# Nanobody design against an Actinomycetes nucleotidyl transferase domain

The target was a polymerase nucleotidyl transferase domain-containing protein from Actinomycetes, or possibly one domain of it.

Target sequence: MTIDFDTLMPQLRALCEKYDVVELSVFGSVARGSDGPDSDVDLLYLLKPDTQIGLEFFGFQEELEDLLGRKVDVVPKKYLHWFIRDAVLAEAKDLHVAA

Starting nanobody (VHH) sequence: QVQLQESGGGLVQAGGSLRLSCAASGSISSIHLMGWYRQAPGKLRELVAAIFRNGLPVYADSVKGRFTISRDNAKNTVYLQMNSLKAEDTAVYYCNAQIYYPDGKLEYWGQGTQVTVSS

The site on the target included a largely hydrophobic stretch from Val74 to Val88, a patch around Phe57 and Phe58, and the acidic residues Asp42 and Asp73. Numbering ran sequentially along each chain, not by an antibody scheme. The structures and the effect of every swap were inferred by computation, not measured. Each variant was made from the best design so far, called the reference, which at first was the starting nanobody.

1. In the Tyr100 to Trp variant, predicted recognition of the target was far poorer. This CDR3 tyrosine had rested against the target's Val75, Pro76 and Leu80. No reliable complex emerged with tryptophan, so the larger ring may not have fitted the interface as it then stood.

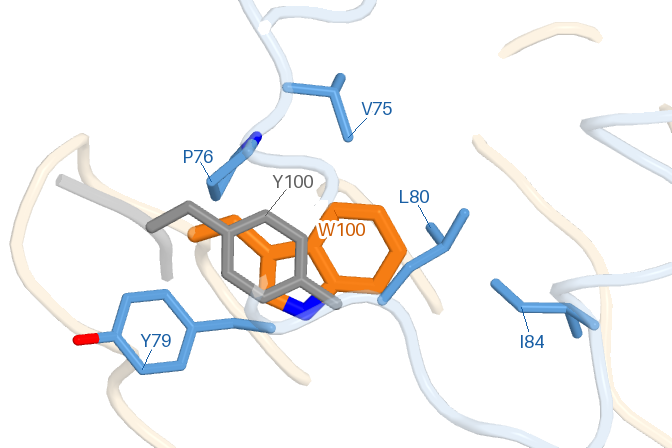
Tyr100 to Trp, with the old side chain gray, the new one orange, and target Val75, Pro76, Tyr79, Leu80 and Ile84 blue. Only one of the repeated predictions is pictured each time, with dashes for its possible hydrogen bonds; the discussion ignores those that don't recur across predictions.

2. With Lys105 to Trp in CDR3, the binder was expected to bind less avidly than the reference. Lysine had lain against target Tyr79, whereas the variant's placement was uncertain. A rigid indole was perhaps a poor substitute for a flexible, charged chain.

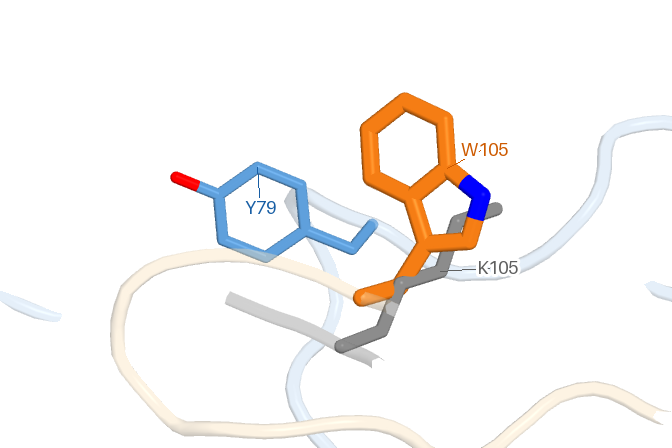
Lys105 to Trp beside target Tyr79.

3. Computationally, the binder carrying Phe52 to Asp, Val58 to Ala and Asp103 to Tyr bound unfavorably compared with the reference. In CDR2, Phe52 had met the target's Leu80, Ile84 and Val88, and Val58 its Phe83, Ile84 and Ala87. Asp103 in CDR3 had made a backbone hydrogen bond to target Tyr79. Adding charge and removing bulk at a hydrophobic surface plausibly hurt, but the new contacts were unclear and no swap was isolated.

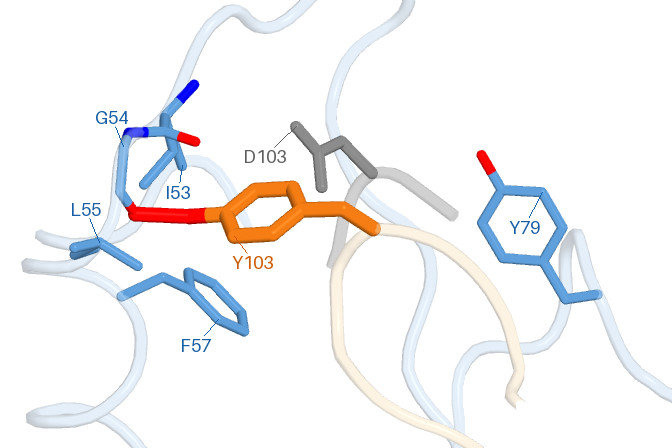
Asp103 to Tyr with target Ile53, Gly54, Leu55, Phe57 and Tyr79.

4. Benchmarked against the reference, the His32 to Asn variant ranked lower for predicted binding. His32 in CDR1 had only grazed target Asp73, Val74 and Val75, and the variant could not be placed reliably. Such light contacts did not explain the loss.

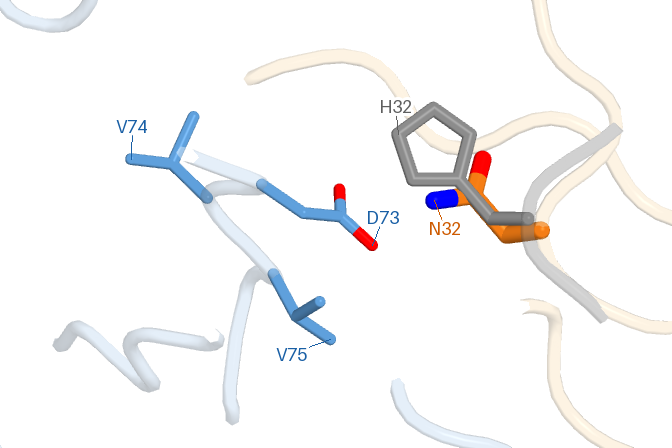
His32 to Asn near target Asp73, Val74 and Val75.

5. In the variant with Asn54 to Lys, Tyr100 to Phe and Gly104 to Leu, predicted recognition was far poorer. Asn54 in CDR2 had hydrogen-bonded to target Asp42, while in CDR3 Tyr100 had covered target Val75, Pro76 and Leu80, and Gly104 had brushed target Tyr79. With no dependable complex, the cost could have come from losing the amide, the tyrosine hydroxyl or glycine's backbone freedom.

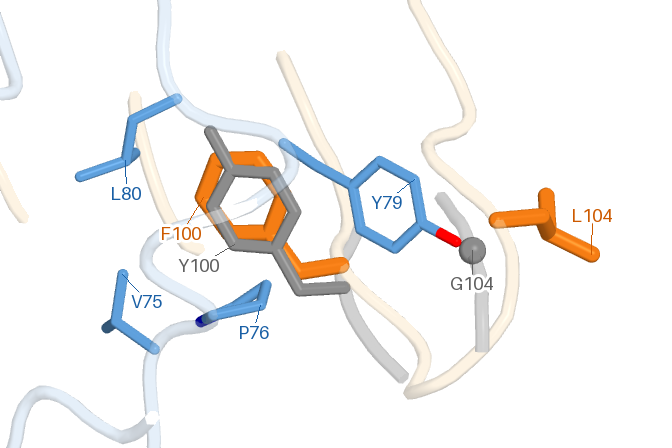
Tyr100 to Phe and Gly104 to Leu with target Val75, Pro76, Tyr79 and Leu80.

6. With Tyr100 to Met, the binder was predicted to bind far less avidly. Methionine is hydrophobic but lacks the flat ring that had lain on target Val75, Pro76 and Leu80, and no trustworthy arrangement resulted. Hydrophobicity alone was apparently not enough here.

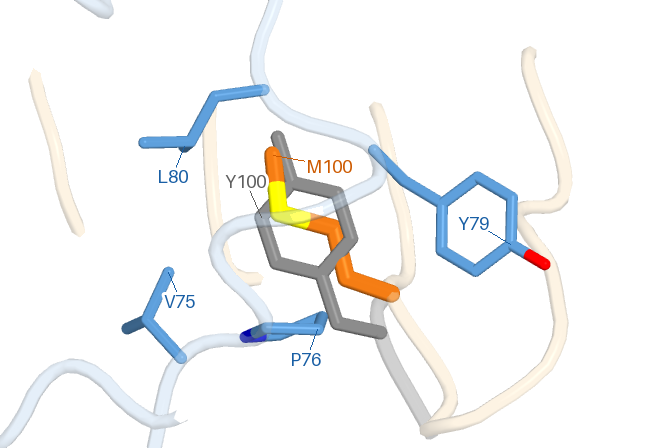
Tyr100 to Met with target Val75, Pro76, Tyr79 and Leu80.

7. Computationally, the binder carrying Arg53 to Asn bound comparably to the reference. The salt bridge from this CDR2 position to target Asp73 became a hydrogen bond, suggesting that a neutral polar partner could serve as well as a charged one. The reference kept arginine.

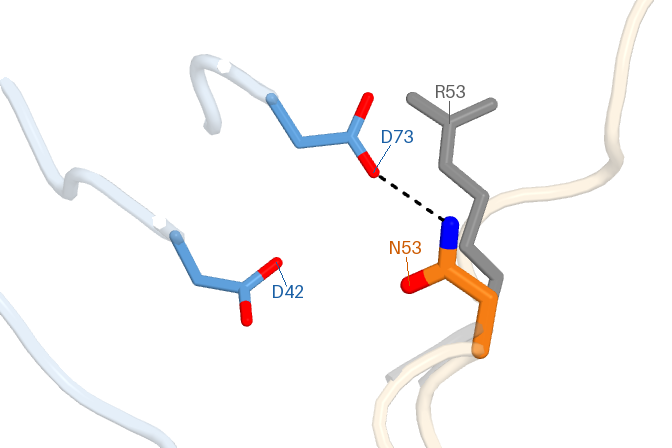
Arg53 to Asn near target Asp42 and Asp73.

8. Benchmarked against the reference, the Phe52 to Leu variant ranked higher for predicted binding. Of phenylalanine's target partners, Leu80, Ile84 and Val88, leucine kept only Ile84. Elsewhere, binder Leu33 gained packing with target His81 and Ile84, and binder Tyr37 hydrogen-bonded to that histidine. Binder Leu47 lost target Ile84, and binder Leu56 lost target Phe27 and Glu91. A smaller but still hydrophobic side chain may have let the surfaces settle together differently. This variant became the reference.

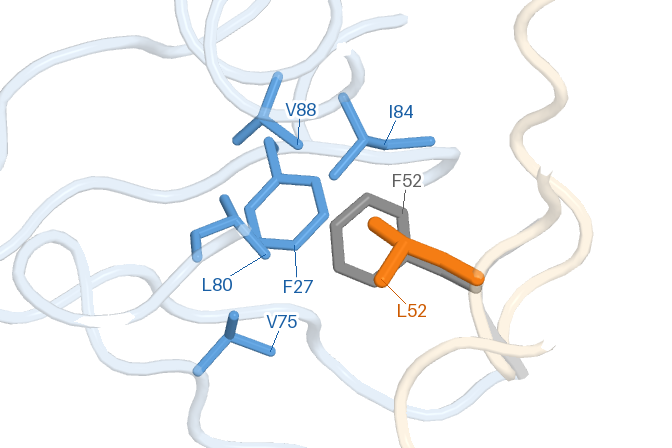
Phe52 to Leu among target Phe27, Val75, Leu80, Ile84 and Val88.

9. In the variant with Ile31 to Phe, Ala50 to Phe and Pro102 to Tyr, predicted recognition was better. Pro102 in CDR3 had touched only target Phe57, whereas tyrosine reached the target's Leu47, Gly54, Phe57 and Phe58 and hydrogen-bonded to the Gly54 backbone. Position 31 in CDR1 made no lasting contact either way, and Phe50 in CDR2 skimmed target Phe83 where alanine had no steady partner. The binder's own framework Leu47 gained target His81 and Trp82. A tyrosine ring meeting an aromatic patch was a plausible cause, though it was not tested alone. All three swaps were carried forward.

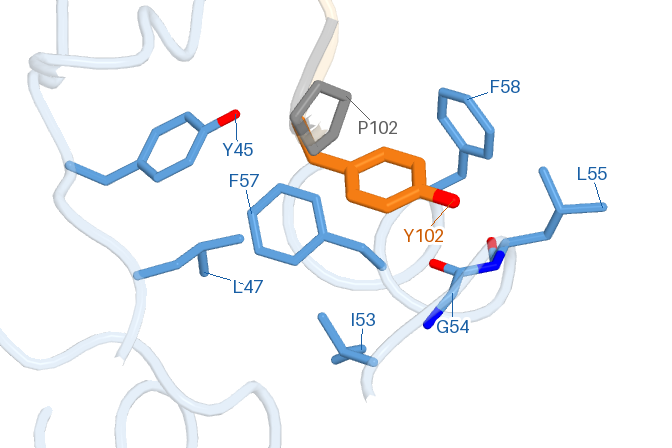
Pro102 to Tyr with target residues including Leu47, Gly54, Phe57 and Phe58.

10. With Lys105 to Val, the binder was expected to bind much as before. Lysine by now made only glancing contact with target Tyr79 and His81. Valine sat against Tyr79 without evident benefit, and the swap was not kept.

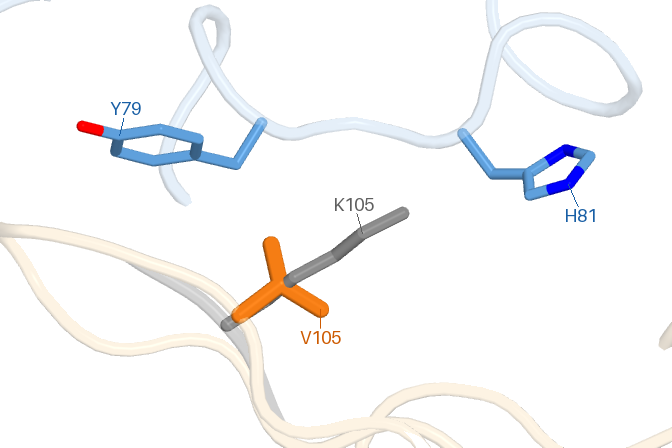
Lys105 to Val near target Tyr79 and His81.

11. Computationally, the binder carrying Pro57 to Ala, Tyr59 to Leu and Tyr100 to Trp bound favorably compared with the reference. In CDR2, position 57 still had no stable contact and position 59 still only grazed target Phe83. Trp100 kept tyrosine's packing with target Pro76, Tyr79 and Leu80 and added Val75, although the hydrogen bonds from binder Tyr100 and Tyr37 to target His81 were lost. The same tryptophan had fared badly in variant 1, so its effect seemed to depend on the earlier or accompanying swaps. All three entered the reference.

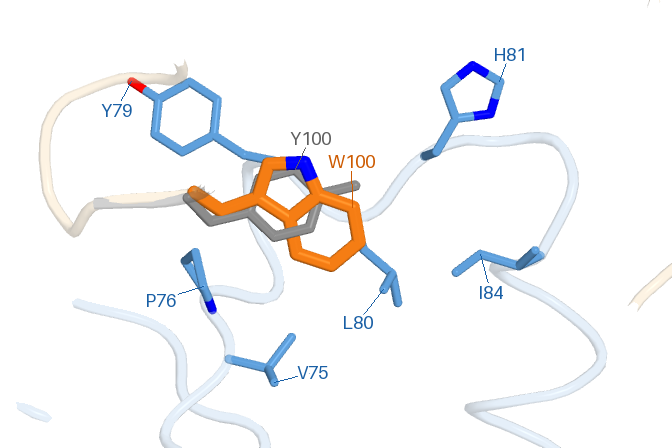
Tyr100 to Trp with target Val75, Pro76, Tyr79, Leu80, His81 and Ile84.

12. Benchmarked against the reference, the Leu56 to Ile variant ranked about equally for predicted binding. This CDR2 side chain moved from target Ala87 and Val88 to target Phe27 and Ile84, apparently an even trade of hydrophobic contacts. Leucine stayed.

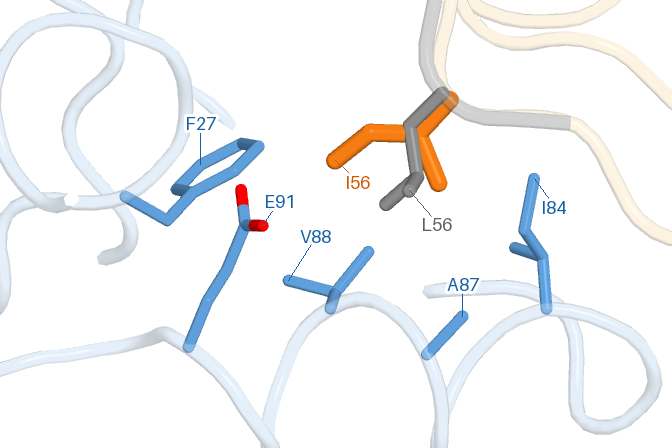
Leu56 to Ile among target Phe27, Ile84, Ala87, Val88 and Glu91.

13. In the variant with Leu56 to Met, Ile99 to Leu and Lys105 to Val, predicted recognition was essentially unchanged. Met56 kept target Ala87 and Val88 and added Glu91, while position 99 in CDR3 remained without a steady partner. Val105 gained contact with target Tyr79 as Trp100 lost it. The changes may have offset each other, and none was kept.

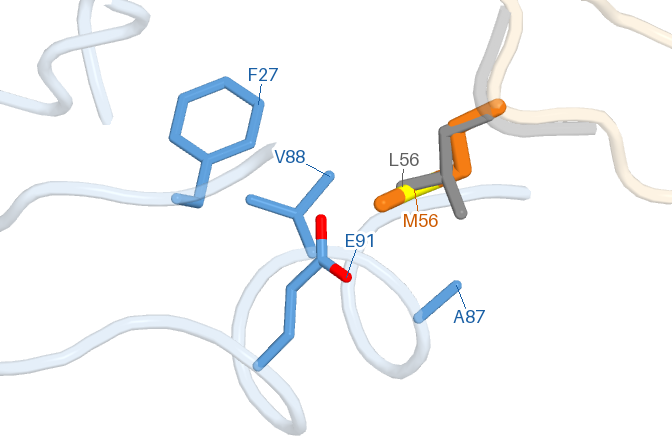
Leu56 to Met with target Phe27, Ala87, Val88 and Glu91.

14. With Asn54 to Lys, Leu56 to Lys and Tyr101 to Met, the binder was predicted to bind far less avidly. Asn54 had bonded to target Asp42, Leu56 had covered target Ala87 and Val88, and Tyr101 in CDR3 had leaned on target Phe58. The new contacts could not be established. Both variants containing Lys54 fared badly despite the nearby acid, but neither isolated it.

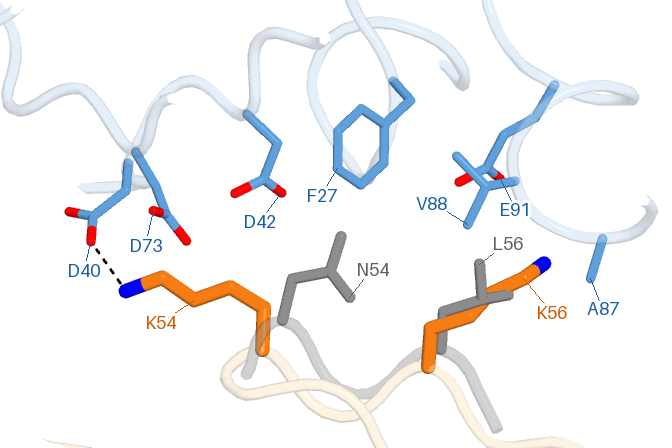
Asn54 to Lys and Leu56 to Lys with target residues including Asp42, Asp73, Ala87 and Val88.

15. Computationally, the binder carrying Leu59 to Asn, Tyr101 to Ser and Asp103 to Ser bound very unfavorably compared with the reference. Asn59 still brushed target Phe83, and Ser103 kept the backbone hydrogen bond to target Tyr79. Ser101, however, gave up target Phe58 for faint contacts with Tyr45, Pro76 and Tyr79. Binder Phe50 also lost target His81, while binder Tyr102 gained a backbone hydrogen bond to target Tyr45. Lost aromatic packing was a plausible but unproven explanation.

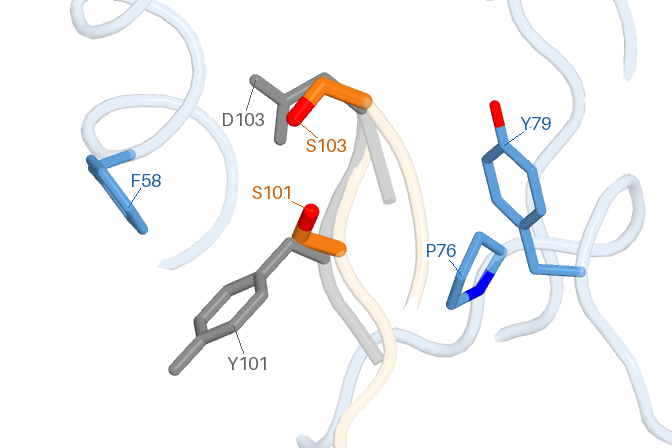
Tyr101 to Ser and Asp103 to Ser with target Phe58, Pro76 and Tyr79.

16. Benchmarked against the reference, the variant with Leu56 to Tyr, Tyr101 to Asn and Tyr102 to Gly ranked far lower for predicted binding. It removed both rings that had met target Phe58, along with Tyr102's hydrogen bonds to the backbone of target Gly54 and Leu55. It also enlarged the side chain that had faced target Ala87 and Val88. No credible complex emerged, and any of these changes could have contributed.

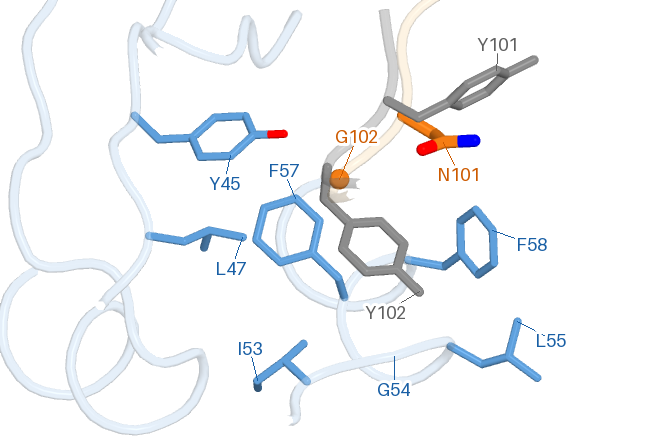
Tyr102 to Gly and Tyr101 to Asn with target residues including Leu47, Gly54, Leu55, Phe57 and Phe58.

The best design was variant 11, whose predicted binding was far better than the starting nanobody's and whose interface was modelled with confidence. It carried Ile31 to Phe, Ala50 to Phe, Phe52 to Leu, Pro57 to Ala, Tyr59 to Leu, Tyr100 to Trp and Pro102 to Tyr.

Final sequence: QVQLQESGGGLVQAGGSLRLSCAASGSISSFHLMGWYRQAPGKLRELVAFILRNGLAVLADSVKGRFTISRDNAKNTVYLQMNSLKAEDTAVYYCNAQIWYYDGKLEYWGQGTQVTVSS

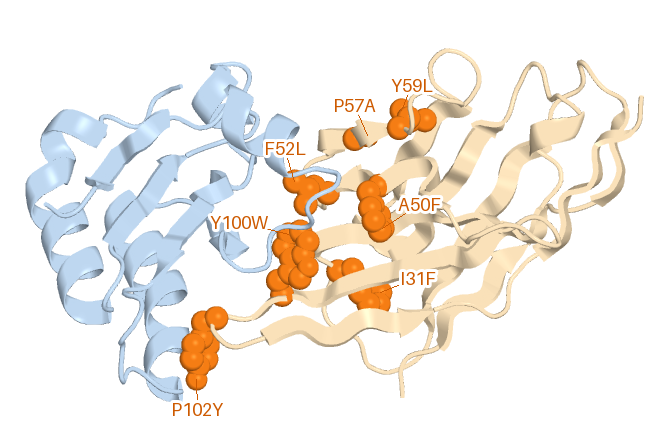
The final complex, with the target pale blue, the binder pale orange and side chains that differ from the start as orange spheres.

The predictions favored an aromatic CDR3, with Trp100 on target Val75, Pro76, Tyr79 and Leu80, Tyr101 on target Phe58, and Tyr102 spanning target Phe57 and Phe58 while bonding to nearby backbone. They also favored hydrophobic binder residues along the target's His81 to Val88: Leu33, Leu47, Phe50, Leu52, Leu56 and Val58. Leucine was preferred to phenylalanine at 52, and position 56 tolerated isoleucine or methionine. Polar contacts came from Asn54 to target Asp42, from Arg53 (or asparagine, in the starting design) to target Asp73, and from a backbone bond between position 103 and target Tyr79.

The predictions disfavored Asn32, Met100 and Trp105 in the binder, as well as Trp100 as a lone swap in the starting design. They also went against combinations that stripped the rings from 101 or 102, or put charge at 52, 54 or 56.